User: The target is Halocyanin, from Halobacteria, and the binder is a nanobody.
Target sequence: MGFAGCLGDDEIEGGTYGDWFRGANNFEGTVDRTGESEVVVEVGSGNGLSYDPAAVRISIGTTVVWDWTGIGGRHDVVELDGAFESELYLEEGRHFTHTFEEPGVYKYVCTPHRTSGMKGAVQVVE
Starting binder sequence: QVQLQESGGGLVQAGGSLRLSCAASGQYFEYISMGWFRQAPGKEREFVALISPDGGSTYYADSVQGRFTISRDNAETTVYLQMNSLKPEDTAVYYCAAIFGVDTTGEEEYDYWGQGTQVTVSS

The two are predicted to dock like this:
Amino acid sequence: MGFAGCLGDDEIEGGTYGDWFRGANNFEGTVDRTGESEVVVEVGSGNGLSYDPAAVRISIGTTVVWDWTGIGGRHDVVELDGAFESELYLEEGRHFTHTFEEPGVYKYVCTPHRTSGMKGAVQVVE
Amino acid sequence: QVQLQESGGGLVQAGGSLRLSCAASGQYFEYISMGWFRQAPGKEREFVALISPDGGSTYYADSVQGRFTISRDNAETTVYLQMNSLKPEDTAVYYCAAIFGVDTTGEEEYDYWGQGTQVTVSS
């Protein structure tokens, strides 16, 4: 059983997120934060056009805190199916939180920067 | 954060030239598109010119095409607007603006703005 070939291509083109992270700025797989009560995701990381981590795995009941860096202009956090939606913020700070009570995969985007690869996801597991 | 400061405005005779500068402070200059906008008294602010982060693409309003040239110097984190063949209708406050990730003429899309510099073209 080989261990080779488990890098970004499998994470980008298949599995949990389908093709959601194709073209994303900083997706390198899912960061596991299961068991934590609160998880911080930076908004405007890197060159200012990323969520960091791009994808996070959490337990039911976890609160995710989105923390704006103040870089990259105005950003929001908008889930594709309407499960959560922030306002646009320019300033640094922790402007938006959401507590996840249902398992599933929640894909979200920065509305002004969707075509620039600013995409994220939260995977909620039992 | 990005902070922008215009300079180089002033009074000039019709047919003359003027060069505006927009100095940027902060990191990430090479990732921002820069635009110039202007607002004449009693009029809405209008797009003048924009330049992509790498300087490879420029766009101009029809009213200034062929007379104005936008350029950038990433080492000095500065954008320039060379204005030639100035006309009285070019009289306005000129603003530089910056945006990450997109090139656009839509002023409402720009997140960072300078304070403006006055250009007055006498007949």
All the binding effects discussed here are the output of a structure prediction model; none was measured in a laboratory.

User: Counting residues sequentially along each chain, I'll start with Y28F/Y112M. Binder Y28, in CDR1, rests against the target's N47 and I71. Binder Y112, in CDR3, sits against the target's G73 and L90, and its side chain hydrogen-bonds to the backbone of G73. quick q: does Y28F/Y112M make the binder bind the target better?

Reply: No, it is predicted to bind worse, by a large margin, so the starting design stays as the template. The model no longer places either F28 or M112 with confidence, so no new contacts can be read. Methionine gives up the aromatic ring of Y112, which may be part of the cost, but the two substitutions arrive together and the blame can't be divided between them.

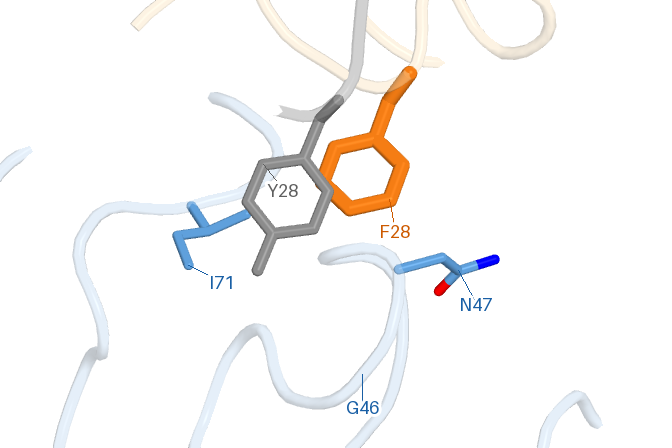
Close-up of Y28F near the target's G46, N47 and I71, with the old side chain in gray, the new one in orange and the target's residues in blue. Only one of the repeated predictions is pictured each time, with dashes for its possible hydrogen bonds; the text goes by what most predictions agree on, which may be fewer bonds.

User: Next is F100L/Y110W, both in CDR3. F100 lies against the target's G72, and its backbone hydrogen-bonds to the target's H113. Y110 only grazes the target's R74. Does F100L/Y110W strengthen or weaken the complex with the target?

Reply: The prediction is that it weakens it, and heavily. The template is unchanged. Neither L100 nor W110 gets a dependable position, so the contacts can't show which one does the harm. One plausible factor is that leucine is greasy like phenylalanine but has no aromatic ring to lay against G72.

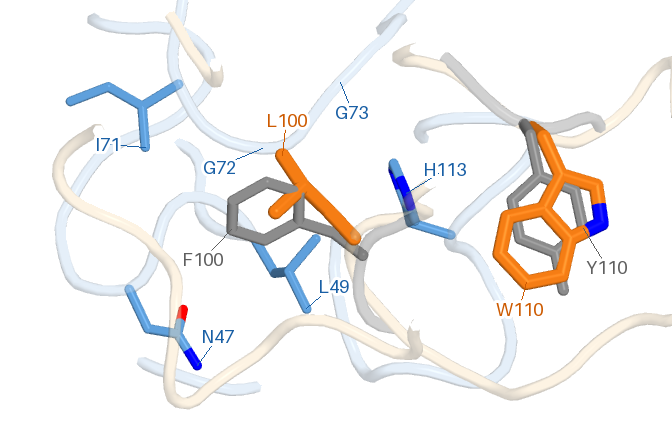
Close-up of F100L/Y110W, laid onto the template's pose, with the target's N47, L49, I71, G72, G73 and H113.

User: Keep position 100 but make it tyrosine, and shorten a neighbouring acid: F100Y/E109D. F100 has the G72 and H113 contacts you just covered, while E109, also in CDR3, makes only slight contact with the target's R74. Imagine a version of this binder that differs from the template only by F100Y/E109D. How would its affinity for the target compare?

Reply: Higher affinity than the template, according to the model, and a clear gain. Both substitutions are carried forward. Y100 keeps its place against G72 and its backbone hydrogen bond to H113. D109 now makes a backbone hydrogen bond to R74. Away from the substitutions, the side chain of binder Y28 gains a hydrogen bond to the backbone of the target's G46 and rests against that residue too. Tyrosine keeps the aromatic ring, which probably helps it fit the same spot, but the gain belongs to the pair, since neither change is tested alone.

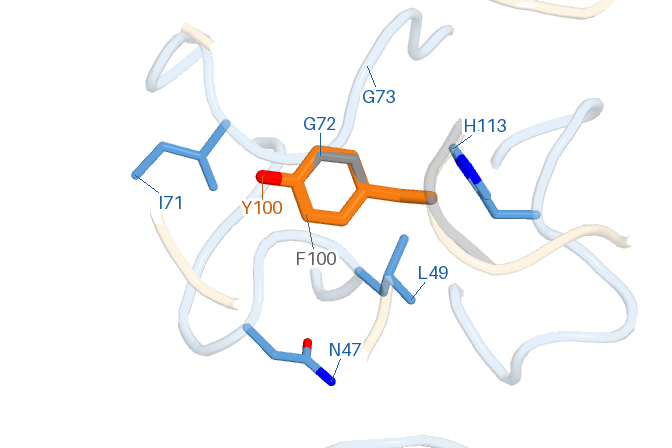
Close-up of F100Y beside the target's N47, L49, I71, G72, G73 and H113.

User: With Y100 and D109 in the template, consider G101L/D111L. G101, in CDR3, gives a backbone hydrogen bond to the target's S116. D111, further along the same loop, sits against the target's G73 and R74, forms a salt bridge with R74, and hydrogen-bonds through its side chain to R74's backbone. Would G101L/D111L make the binder better?

Reply: Probably not; it looks much worse in the prediction, and the template stands. The model finds no reliable placement for either leucine. An uncharged side chain at 111 can't form a salt bridge with R74, which is a likely part of the loss. What L101 contributes is unclear from this pair.

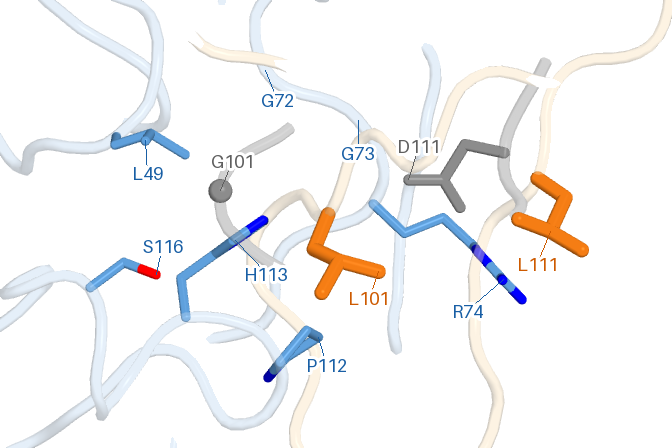
Close-up of G101L/D111L, laid onto the template's pose, with the target's L49, G72, G73, R74, P112, H113 and S116.

User: Now V102P/Y112K, again in CDR3. V102 has only passing contact with the target's P112, H113 and S116. Binder Y112 still lies against G73 and L90 and bonds to the backbone of G73. State whether V102P/Y112K is favourable or unfavourable for binding.

Reply: Unfavourable, by a wide predicted margin, so neither substitution is kept. The pose around P102 and K112 is too uncertain to interpret. Lysine replaces an aromatic ring with a charged chain beside the nonpolar L90, which looks like a poor match. Proline could also matter, and this pair doesn't separate the two.

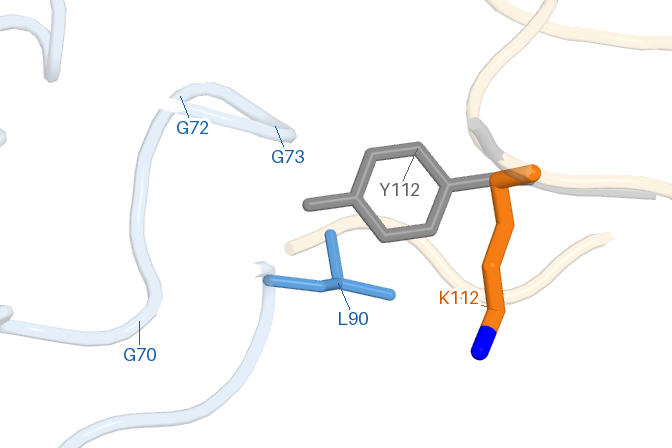
Close-up of Y112K, laid onto the template's pose, with the target's G70, G72, G73 and L90.

User: Stay at binder position 112 and try Y112F alone. That removes only the hydroxyl, so the side chain's hydrogen bond to the backbone of G73 is at stake, along with the contact with G73 and L90. quick q: does Y112F make the binder bind the target better?

Reply: Yes, predicted binding goes up, and F112 joins the template. The ring still rests against G73 and L90, while the hydrogen bond to G73 is gone. As this is a single substitution, the gain is its own. A likely reading is that a fully nonpolar ring suits the surface by L90 well enough to outweigh the lost bond.

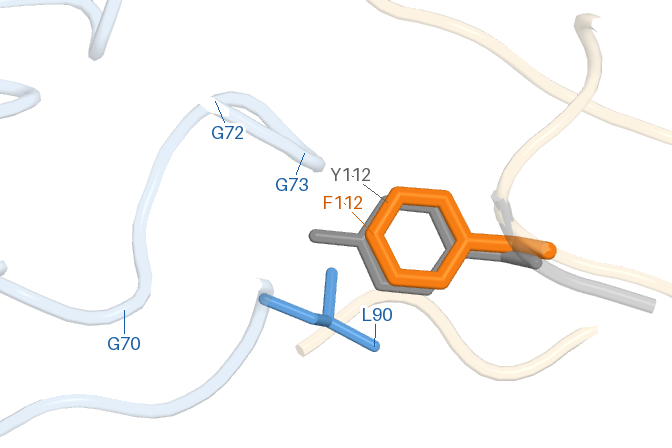
Close-up of Y112F with the target's G70, G72, G73 and L90.

User: Back to position 100, with Y100N by itself. Y100 sits against G72 and has its backbone hydrogen bond to the target's H113. Does Y100N strengthen or weaken the complex with the target?

Reply: It is expected to weaken it severely, and Y100 stays. The model can't settle N100 into a trustworthy pose. Asparagine is small, polar and not aromatic, so it probably can't replace the ring's contact with G72.

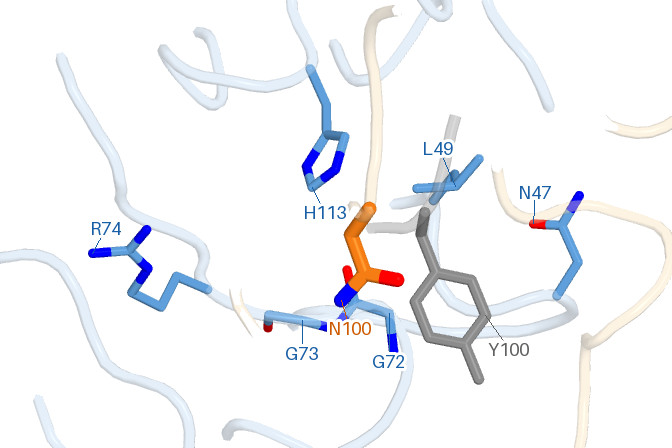
Close-up of Y100N, laid onto the template's pose, with the target's N47, L49, G72, G73, R74 and H113.

User: Let's move to CDR1 with Y28N/Y31K. Y28 touches G46, N47 and I71, and its side chain hydrogen-bonds to the backbone of G46. Y31 rests against N47. Imagine a version of this binder that differs from the template only by Y28N/Y31K. How would its affinity for the target compare?

Reply: Much lower affinity than the template, as modelled, so both tyrosines remain. Neither N28 nor K31 is placed confidently. The variant removes two aromatic side chains from the same patch, and the loss of that broad contact is a reasonable suspect, though the share of each position is unknown.

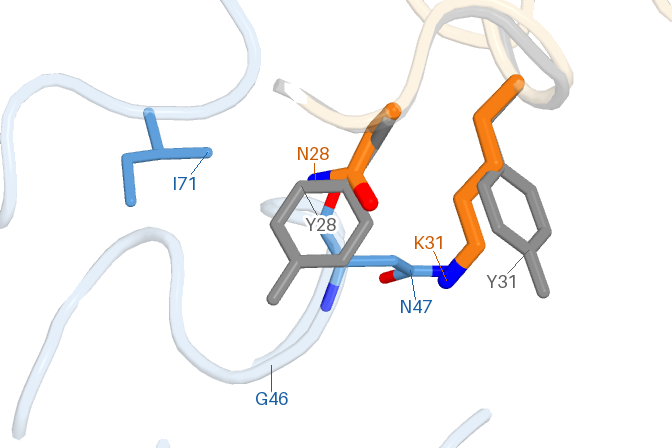
Close-up of Y28N/Y31K, laid onto the template's pose, with the target's G46, N47 and I71.

User: What about Y31H/G101N, one substitution in CDR1 and one in CDR3? Y31 rests against N47, and G101 offers its backbone hydrogen bond to S116. Would Y31H/G101N make the binder better?

Reply: Probably not; the prediction is far worse, and the template holds. This time the contacts can be read, and they point in two directions. H31 only skims N47, perhaps because its ring is smaller than tyrosine's. N101 keeps the backbone hydrogen bond to S116, and its side chain adds another hydrogen bond and direct contact there. The weakened CDR1 contact could explain the drop, but the pair doesn't prove it.

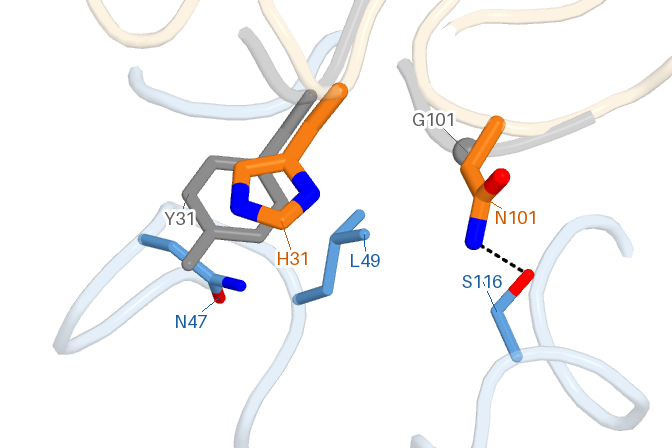
Close-up of Y31H/G101N with the target's N47, L49 and S116.

User: Then take G101L on its own. G101 has no side chain to offer, just the backbone hydrogen bond to S116. State whether G101L is favourable or unfavourable for binding.

Reply: Unfavourable, and strongly so in the prediction, so G101 stays for now. L101 lies against the target's L49 and S116, but the backbone hydrogen bond to S116 is no longer seen. Leucine's side chain can't make a hydrogen bond to replace it, which may be part of the problem. Even so, those contacts don't fully account for so large a drop.

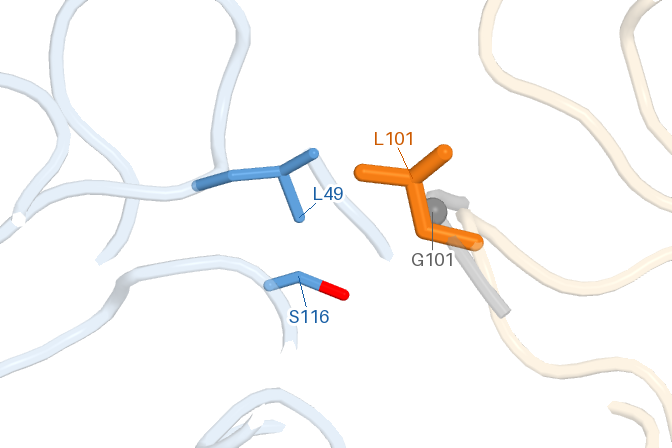
Close-up of G101L with the target's L49 and S116.

User: Here is one away from the contacts: S33T, in CDR1. S33 has no lasting contact with the target. quick q: does S33T make the binder bind the target better?

Reply: No, predicted binding stays about the same, and the template keeps S33. T33 has no lasting contact with the target either. A small polar side chain gives way to a slightly larger one, away from the interface, so a neutral result is unsurprising.

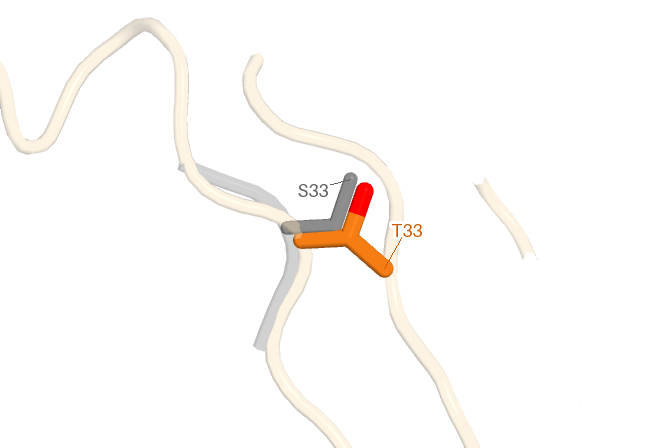
Close-up of S33T, with no target residue close enough to be drawn.

User: Now D111T alone. D111 has the salt bridge with the target's R74, the side-chain hydrogen bond to R74's backbone, and contact with G73 and R74. Does D111T strengthen or weaken the complex with the target?

Reply: It weakens it greatly, by the model's estimate, and D111 is retained. T111 has no pose that can be relied on. Threonine is polar but uncharged, so it can't keep the salt bridge with R74, and that is the likeliest reason. Here the loss does belong to position 111 alone.

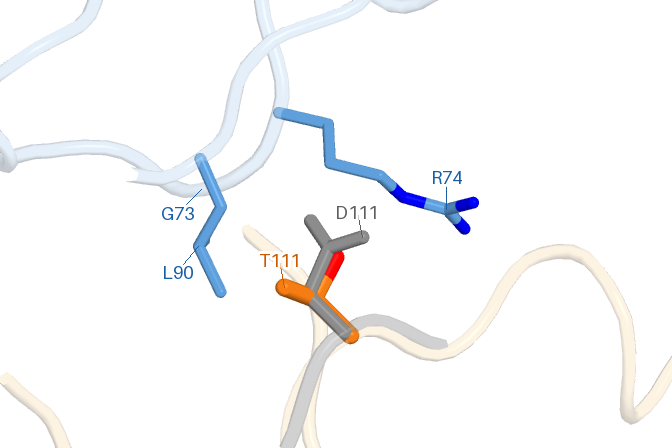
Close-up of D111T, laid onto the template's pose, with the target's G73, R74 and L90.

User: Try I99V/G101D in CDR3. I99 has no steady contact with the target, and G101 has its backbone hydrogen bond to S116. Imagine a version of this binder that differs from the template only by I99V/G101D. How would its affinity for the target compare?

Reply: Higher affinity than the template, in the model's view, a clear gain, and both V99 and D101 are carried forward. D101 keeps the backbone hydrogen bond to S116, while its side chain adds a hydrogen bond and direct contact with that residue. V99 still touches nothing steadily. The new contacts suggest that a polar, acidic side chain suits S116, but the two substitutions are not tested apart.

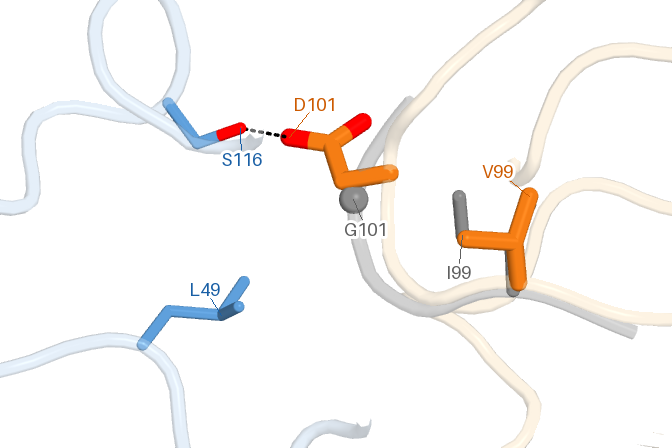
Close-up of I99V/G101D with the target's L49 and S116.

User: With those in place, Y28T/D111S. Y28 touches N47 and I71 and hydrogen-bonds to the backbone of G46, and D111 holds R74 as before. Would Y28T/D111S make the binder better?

Reply: Probably not; it looks far worse in the prediction, and the template is unchanged. Neither T28 nor S111 has a clear placement. Serine, like threonine, has no charge to pair with R74, so the change at 111 probably hurts. Whether T28 adds to the damage can't be told.

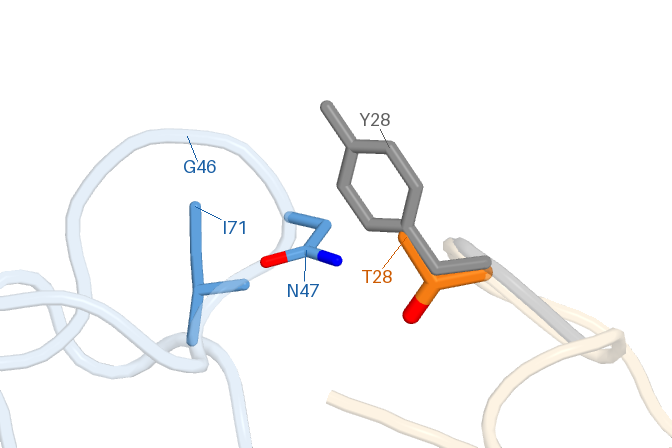
Close-up of Y28T, laid onto the template's pose, with the target's G46, N47 and I71.

User: And Y28V/D111T, where the same two binder residues lose the same contacts with G46, N47, I71, G73 and R74? State whether Y28V/D111T is favourable or unfavourable for binding.

Reply: Unfavourable, again by a large predicted margin, so neither is adopted. V28 and T111 both lack a confident position. D111T was already very costly alone in an earlier template, and the missing charge opposite R74 probably explains much of this result too. The effect of V28 stays open.

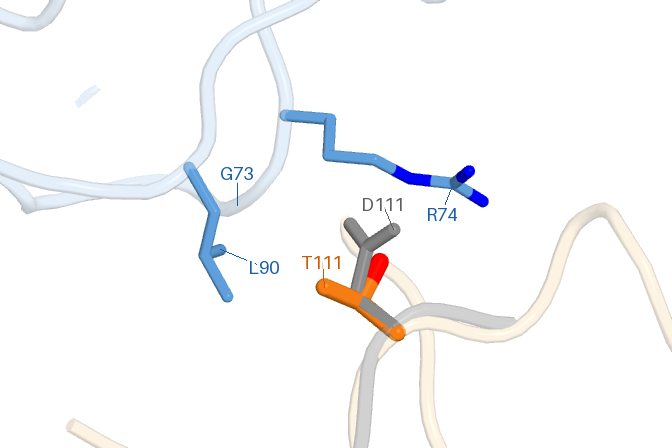
Close-up of D111T, laid onto the template's pose, with the target's G73, R74 and L90.

User: So which design comes out on top?

Reply: The template that carries I99V, F100Y, G101D, E109D and Y112F. It is predicted to bind far better than the starting design, and the model is confident of its interface, though whether it really binds is unknown.
Final binder sequence: QVQLQESGGGLVQAGGSLRLSCAASGQYFEYISMGWFRQAPGKEREFVALISPDGGSTYYADSVQGRFTISRDNAETTVYLQMNSLKPEDTAVYYCAAVYDVDTTGEEDYDFWGQGTQVTVSS

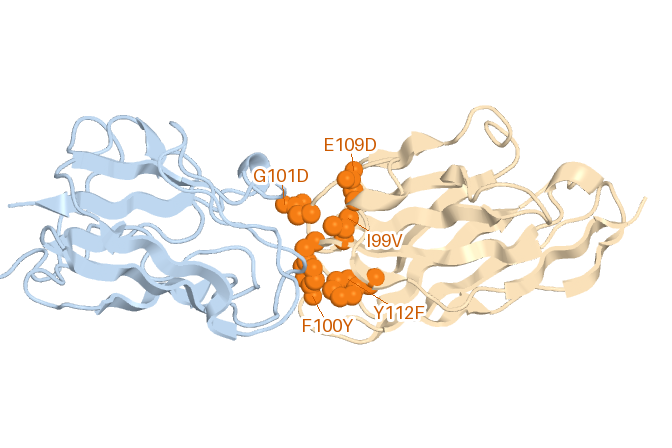
The whole final complex, with the target in pale blue, the binder in pale orange, and the side chains that differ from the start as orange spheres.

User: What does this target want from a binder, then?

Reply: The predictions favor aromatic side chains in CDR1 and a CDR3 that mixes aromatic and acidic ones. At 28 and 31, keep tyrosine, which covers the target's N47, with Y28 also reaching G46 and I71. Every replacement tried there came out far worse, but always alongside another substitution, so that advice is tentative.

At 100, an aromatic residue suits G72: phenylalanine and tyrosine both hold the spot, while asparagine alone is very costly. At 112, a nonpolar ring is favored against G73 and L90. Phenylalanine improves on tyrosine by itself, whereas methionine and lysine appear only in losing pairs.

At 111, keep aspartate for its salt bridge with R74. Threonine alone loses heavily, and leucine and serine fare no better in pairs. At 101, aspartate looks well matched to S116, although it came with I99V. Avoid leucine there, which is very costly alone. Asparagine makes similar contacts but was tried only with Y31H, so its own value is unsettled.

The backbones of E108 and D109 also hydrogen-bond to R74 at some stage, though in the final design only E108's bond is listed, and the side chain of framework Q1 bonds to the backbone of G70. Position 33, away from the target, accepts threonine with little predicted effect. Above all, avoid removing the acid opposite R74 or the ring beside G72.